Interviewer: An alanine on a target helix offers the binder both its methyl group and its backbone. It belongs to a DUF4136 domain-containing protein from Thalassospira, and the binder is a nanobody.

The target sequence: MKMVKIMMAGAMAMLLAACSTGPRVYTDADPAADFSRYRTFAFYESAGKSDEKYATLHGQRIEDAVSAALEARGYRVDINTPDILINYHLKTEEKTRTSPPVYYGGYYGYRSGMYVGWPGYVEPGYVDNYTEGTISVDMVDRRTDQMIWEGTAVGRIDSEFRNNPDQGVRKAVGAIFGKYPYVAGSSVPVIPAAQ

The starting nanobody, numbered sequentially along the chain: EVQLVESGGGVVQPGGSLRLSCVASRILDDDYDVAWYRQTPGNQRDWLATIFADGDTAYADSVKGRFTVSRDNAKNTVYLQMNSLRPEDTALYYCRDAFDDYWGQGTLVTVSS

Backbone model:
């Protein structure tokens, strides 16, 4: 029963992913890390400062979203002696996508004793310039200075994001932490890691 | 933001059960995670359980197997079912949206004979 449900859920998820345009998420974890040791977190004082402009505009949104994701998993903020130090990075890159021309055939008709043609037309191809955004969240064991987990979301920055950046950041960070399988004080994964 | 109001607290005997409710001020949608906490005097609030927007749940080890969180979006309500209650479960219980920075008044649960 359990294995059949897992296989059916996995197949359904793959079918839905084929129809989805959500962000691409990548994660990596230190297999030697003991996640049962971690209950508290704080951000590096320098977090998000690798790109000063974007760090200023979205840094607080990213910190709020990461804090909410960790607090929903039972972690607490401790700015003095955290178990985990969090860093994050935001990068944007301009990308170009091209679409080929689409040809619509004309047709030729007869009306009132006369042939009348509607010429075919070409829907012109176009160039689609877009911005790709990357959010990375790094978790570091404060005592050992070893990275224990990293999650990255890559996706398109579109008009919906620009009109509501709080929700856009929440969704991106939420997608990252959807692949984080631990809760505070436990080394046993709580939810299946979707890979 | 969603404001959440706790209710359903009361006095129960050890081994008893109680269901707490967390009613949202606006329609809950698939974007909100709701977490339950409790607090005893002189201590920090302890996280107990979360129900995520996608329906997954997570539990603290201290309550796993005894407490169950569930959500009814049609009623804008999240529930905490508490079974096999112990005197150490006596506390003020809160629910909170993960993005909310303030706490309600909570609902008091007392487990005593």
């Amino acid at each position: 029963m359990k294995m059949v449900k897992i296989m059916m859920a996995g197949a359904m998820a793959m079918l839905l992913a084929a129809c989805s345009t959500g962000p691409r998420v990548y994660t990596d974890a230190d297999p030697a890390a003991d996640f049962s040791r971690y209950r508290t977190f704080a951000f590096y004082e320098s977090a998000g400062k690798s790109d000063e402009k974007y760090a200023t505009l979205h840094g607080q949104r990213i910190e709020d979203a990461v804090s909410a994701a960790l607090e929903a998993r039972g972690y607490r903020v401790d700015i003095n002696t955290p178990d985990i130090l969090i860093n994050y990075h935001l990068k944007t890159e301009e990308k170009t996508r091209t679409s080929p021309p689409v040809y619509y055939g004309g047709y030729y008709g007869y009306r009132s004793g006369m042939y009348v043609g509607w010429p075919g037309y070409v829907e012109p191809g176009y160039v689609d310039n877009y911005t790709e955004g990357t959010i990375s969240v790094d978790m570091v064991d404060r005592r050992t200075d070893q990275m224990i987990w990293e999650g990255t979301a890559v996706g398109r920055i579109d008009s919906e994001f620009r009109n509501n950046p709080d929700q856009g950041v929440r969704k991106a960070v939420g997608a990252i932490f959807g692949k984080y399988p631990y809760v505070a004080g436990s080394s046993v994964p709580v939810i299946p890691a979707a890979q | 933001e969603v404001q959440l109001v706790e209710s359903g607290g009361g006095v129960v005997q050890p081994g008893g059960s109680l269901r707490l409710s967390c009613v949202a001020s606006r329609i809950l949608d698939d974007d909100y995670d709701v977490a339950w906490y409790r607090q005893t005097p002189g201590n920090q609030r302890d996280w107990l359980a979360t129900i995520f927007a996608d329906g997954d749940t997570a539990y603290a080890d201290s309550v796993k197997g005894r407490f169950t969180v569930s959500r009814d979006n049609a009623k804008n309500t999240v529930y905490l079912q508490m079974n096999s209650l112990r005197p150490e479960d006596t506390a003020l219980y809160y629910c909170r949206d993960a993005f909310d920075d303030y706490w309600g008044q909570g609902t008091l649960v007392t487990v005593s004979s």

How do they meet?

Designer: Every structure and binding change here is a computed prediction, not an observation. That alanine is target Ala72, and binder Thr50 sits against it. Binder Trp47 and Phe52 lie against target Arg73, while the CDR3 loop reaches the helices bearing target Glu71 and Arg170. Each variant is compared with the parent, meaning the best design so far.

Interviewer: In CDR2, Thr50 touches target Ala72 and hydrogen-bonds to its backbone. Does p.Thr50Phe give better affinity than the parent has?

Designer: No, far poorer predicted affinity. The variant has no reliable docking arrangement, so its contacts are unknown. Phenylalanine lacks the hydroxyl for that bond, and its ring may be too large for the space.

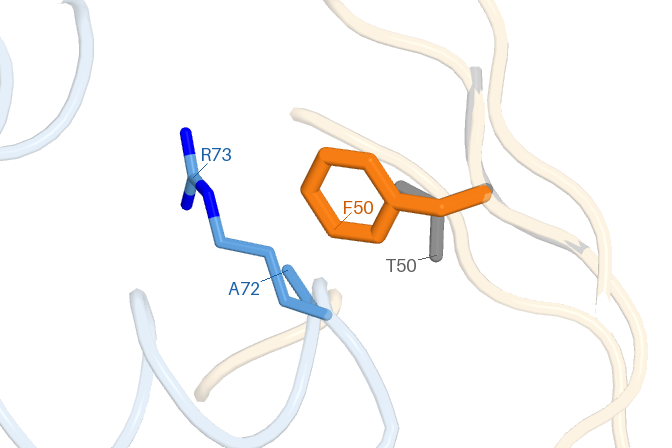
The p.Thr50Phe variant laid onto the parent's pose, with the old side chain gray, the new one orange, and target Ala72 and Arg73 blue. The close-ups each come from a single predicted structure, whose polar contacts are dashed; the text goes by what most predictions agree on, which may be fewer bonds.

Interviewer: Phe52, also in CDR2, rests against target Arg73. Any binding penalty from p.Phe52His?

Designer: Yes, a large predicted penalty, and the binder cannot be placed with confidence. A phenyl ring offers arginine a broad face to lie on, which the smaller, more polar histidine may not match.

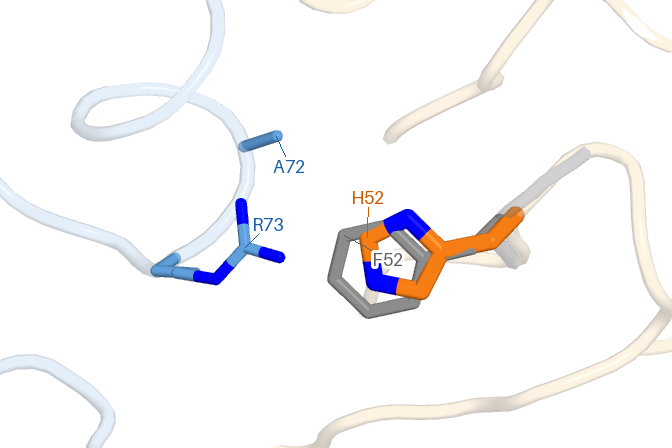
The p.Phe52His variant laid onto the parent's pose, beside target Ala72 and Arg73.

Interviewer: With p.Phe52Leu replacing that same ring against target Arg73, is binding tighter or looser?

Designer: Much looser in the prediction, again without a trustworthy pose. Since neither histidine nor leucine substitutes, I infer that the position needs a side chain that is both flat and hydrophobic.

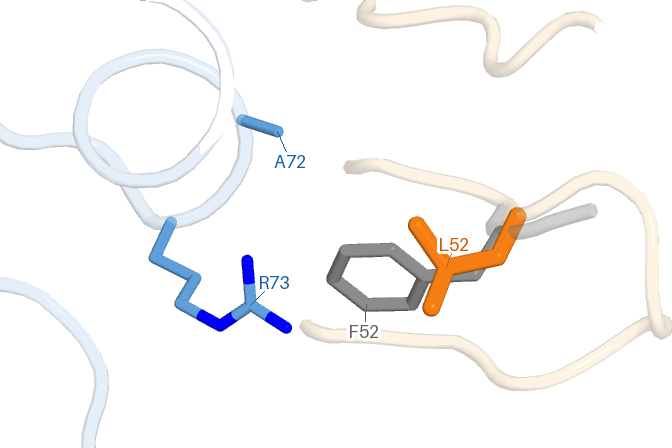
The p.Phe52Leu variant laid onto the parent's pose, beside target Ala72 and Arg73.

Interviewer: Asp101 in CDR3 makes no lasting contact with the target. Would p.Asp101Asn make the binder better?

Designer: Probably, yes: predicted binding improves, and this becomes the parent. Asn101 touches and hydrogen-bonds to target Asp64, so removing a negative charge plausibly relieves repulsion. The pose also shifts, bringing binder Ala35 onto target Ala72. Binder Asp31 and Gln44 lose their hydrogen bonds to target Gln167 and Arg76, and binder Phe99 leaves target Ala65.

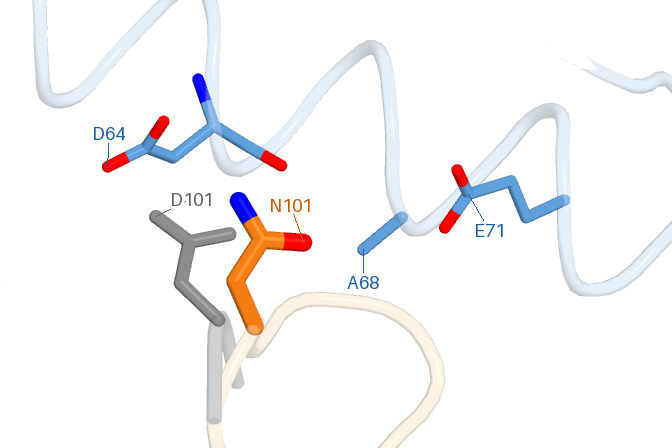
The p.Asp101Asn edit near target Asp64, Ala68 and Glu71, with the earlier binder laid onto the variant's pose.

Interviewer: Characterise the effect of p.Ala35Gly, at the CDR1 residue now touching target Ala72.

Designer: Unfavourable: modelled binding suffers, so alanine stays. Glycine loses the contact and the pose moves. A salt bridge appears between binder Asp46 and target Arg76, but apparently does not make up for the missing methyl group or the added flexibility.

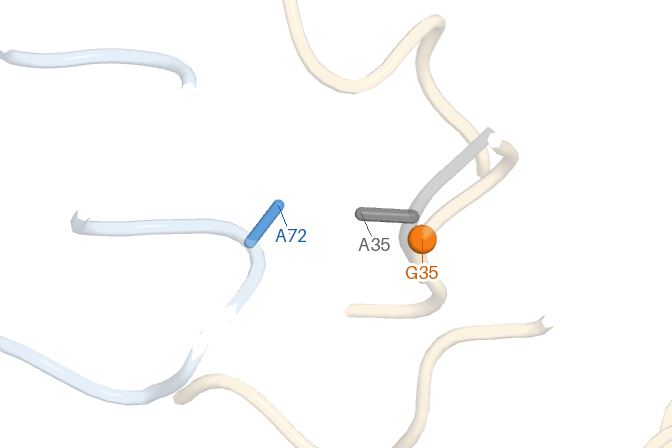
The p.Ala35Gly edit with target Ala72.

Interviewer: Gly55 in CDR2 has no stable partner on the target. Would p.Gly55Phe be preferred over the parent?

Designer: No, the parent is predicted to bind far better. The variant has no dependable pose, so contacts don't explain the result. Possibly the loop needs a backbone turn that glycine makes easily, or has no room for a ring.

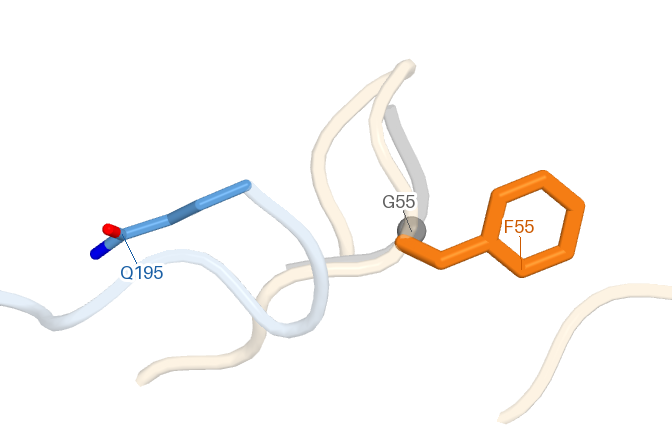
The p.Gly55Phe edit with target Gln195.

Interviewer: Phe99 in CDR3 nestles among target Ala69, Arg170, Val173 and Gly174. Does p.Phe99Leu give better affinity?

Designer: Yes, better predicted affinity, and the edit is carried forward. Leu99 presses against target Arg170 and Gly174, and binder Asp46 forms a salt bridge with target Arg76. A smaller hydrophobic side chain may settle more comfortably between the helices.

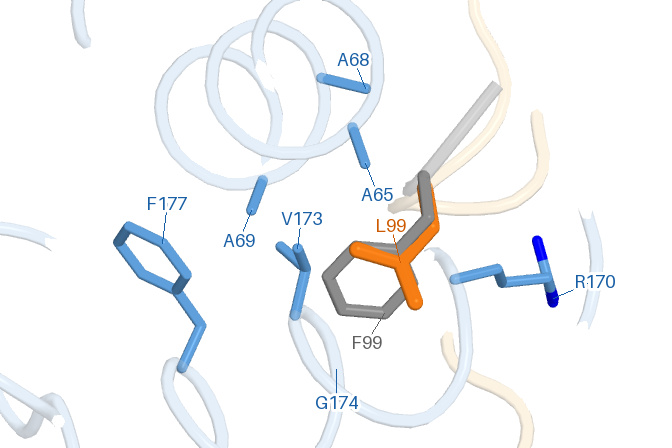
The p.Phe99Leu edit among target residues including Ala69, Arg170, Val173 and Gly174.

Interviewer: Its neighbour Asp100 only grazes target Ala68 and Arg170. Any penalty from p.Asp100Ile?

Designer: Yes, a large computed penalty. Ile100 lies against target Arg170 and binder Arg96 gains contact with target Ala68, but binder Asn101 loses its hold on target Asp64. The likely costs are a missing negative charge beside the arginine and a disturbed loop.

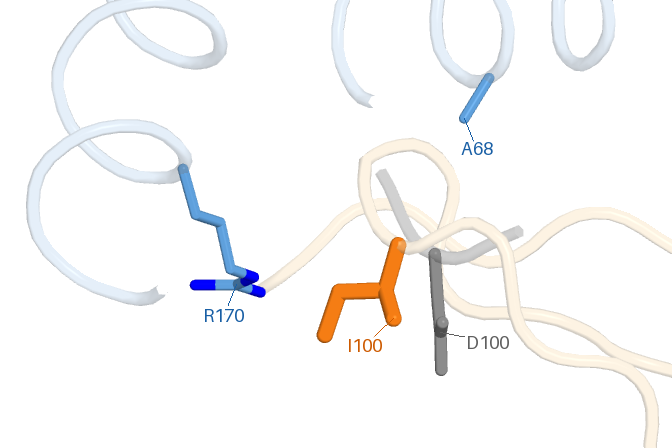
The p.Asp100Ile edit with target Ala68 and Arg170.

Interviewer: And p.Asp100Tyr, replacing the same light contact with target Ala68 and Arg170: tighter or looser?

Designer: Far looser, by prediction, so aspartate stays. Tyr100 touches target Arg170, but binder Asp97 loses its salt bridge to that arginine, and binder Asn101 again parts from target Asp64. Both replacements suggest that uncharged bulk is a poor exchange for an acid here.

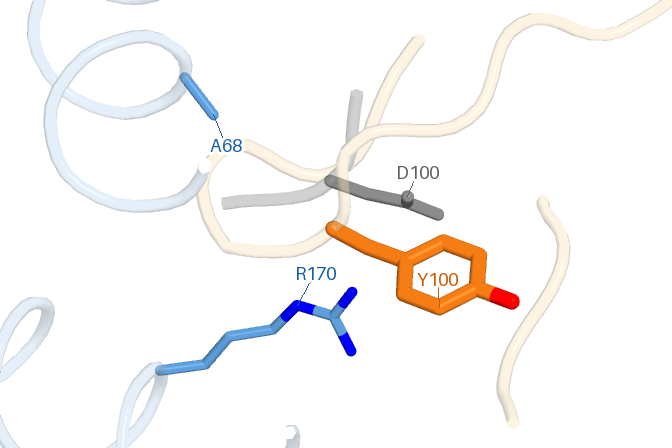
The p.Asp100Tyr edit with target Ala68 and Arg170.

Interviewer: Asp56 in CDR2 brushes target Val190, Ile191 and Pro192. Would p.Asp56Ser make the binder better?

Designer: Probably, yes. Computed binding improves, and serine joins the parent. Ser56 settles against target Pro192. That stretch of target loop is nonpolar, so a small neutral residue is presumably easier to accommodate than a carboxylate, which is costly to strip of water.

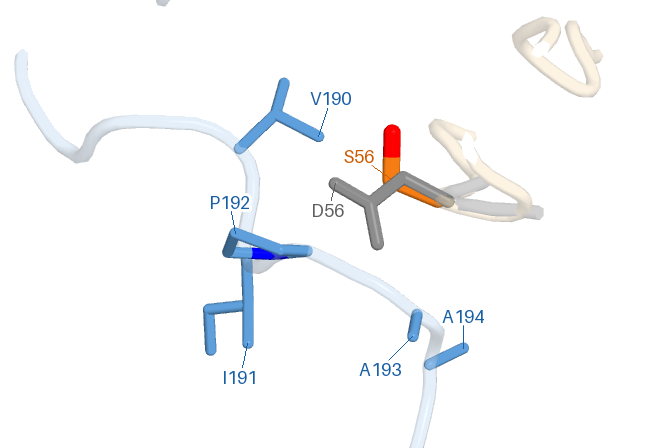
The p.Asp56Ser edit beside the target stretch from Val190 to Ala194.

Interviewer: Next door, Thr57 skims target Val190. Characterise the effect of p.Thr57Phe.

Designer: Neutral: predicted binding is essentially unaltered, and the parent keeps threonine. Phe57 makes only glancing contact with target Val190 and Ile191, probably burying too little surface to matter.

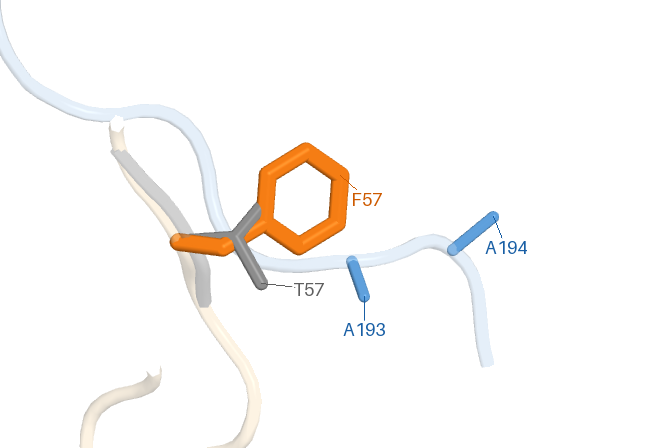
The p.Thr57Phe edit with target Ala193 and Ala194.

Interviewer: In the current parent, Asn101 leans on target Asp64. Would p.Asn101Val be preferred?

Designer: No, they are expected to bind about equally, so asparagine remains. Val101 also touches target Asp64, though its side chain cannot hydrogen-bond. That suggests the earlier gain at this position owes more to removing the charge than to a particular bond.

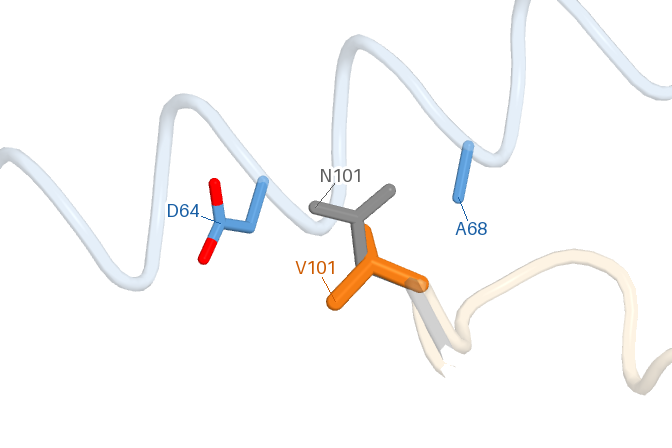
The p.Asn101Val edit with target Asp64 and Ala68.

Interviewer: Arg96 in CDR3 forms a salt bridge with target Glu71. Does p.Arg96Val give better affinity?

Designer: No, much poorer modelled affinity. Val96 finds no consistent partner, and binder Ser56 and Asn101 come away from target Pro192 and Asp64. The long, charged arginine seems to help position the rest of the interface.

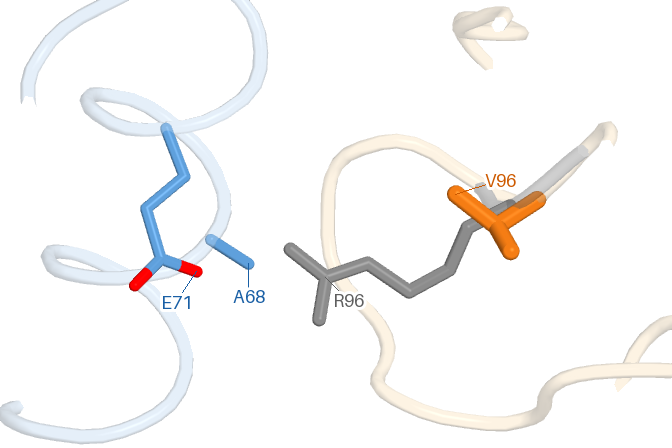
The p.Arg96Val edit with target Ala68 and Glu71.

Interviewer: Binder Thr50 still hydrogen-bonds to the backbone of target Ala72. Any penalty from p.Thr50Gln?

Designer: Yes, a heavy predicted penalty, with no convincing placement on the target. Glutamine can hydrogen-bond, so polarity alone looks insufficient. Taken with phenylalanine, it suggests a tight space that suits a short side chain.

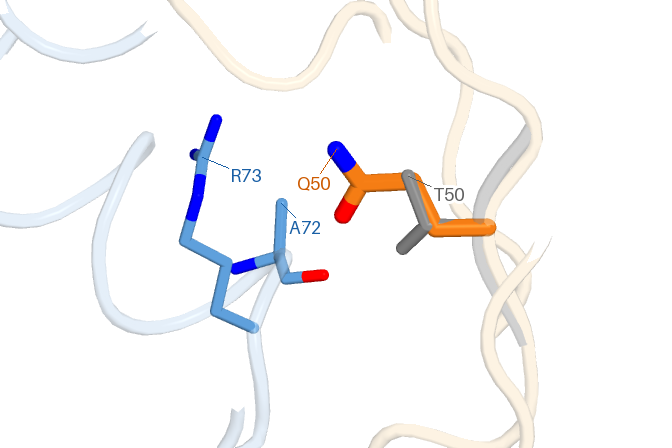
The p.Thr50Gln variant laid onto the parent's pose, beside target Ala72 and Arg73.

Interviewer: Binder Leu99 now touches target Arg170, Val173 and Gly174. Does p.Leu99Phe bind more tightly or more loosely than the parent?

Designer: More loosely, the prediction says, so leucine stays. Phe99 keeps those partners and adds target Ala69, but touching more residues need not mean fitting better. The comparison favours leucine in both directions, perhaps because the ring crowds the helices.

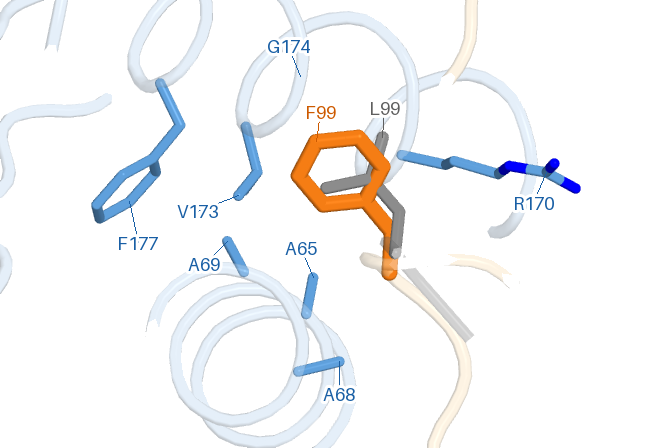
The p.Leu99Phe edit among target residues including Ala69, Arg170, Val173 and Gly174.

Interviewer: Which design comes out best overall?

Designer: The one carrying p.Asp56Ser, p.Phe99Leu and p.Asp101Asn. It is predicted to bind far better than the starting nanobody, and its interface is modelled with confidence.

Its sequence: EVQLVESGGGVVQPGGSLRLSCVASRILDDDYDVAWYRQTPGNQRDWLATIFADGSTAYADSVKGRFTVSRDNAKNTVYLQMNSLRPEDTALYYCRDALDNYWGQGTLVTVSS

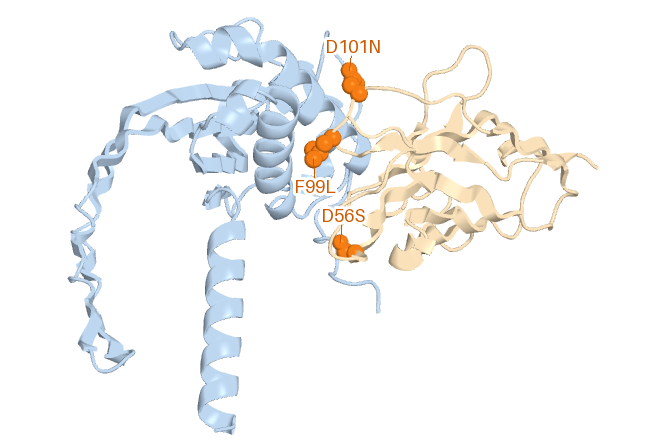
The whole final complex, with the target pale blue, the binder pale orange and the side chains that differ from the start as orange spheres.

Interviewer: What does this target want from a binder?

Designer: The predictions favour a close fit around target Ala72 and Arg73. On the binder, that means the short, hydroxyl-bearing Thr50, the methyl of Ala35 and the phenyl ring of Phe52. Framework Tyr37 and Trp47 also hydrogen-bond to the backbone of target Ala72, though no variant tests them.

They also favour matched charges along CDR3. Binder Arg96 pairs with target Glu71, and in the final model binder Asp97 and Asp100 both form salt bridges with target Arg170. Binder position 101, facing target Asp64, does better uncharged, as either asparagine or valine. Leucine suits position 99 better than phenylalanine, and a small neutral serine suits position 56, beside target Pro192.

They argue against larger side chains at binder positions 50 and 55, trimming Ala35 to glycine, trading Phe52 for histidine or leucine, and aspartate at 56 or 101. They also argue against swapping the charge of Arg96 or Asp100 for a hydrophobic side chain, even where the existing contact looks slight.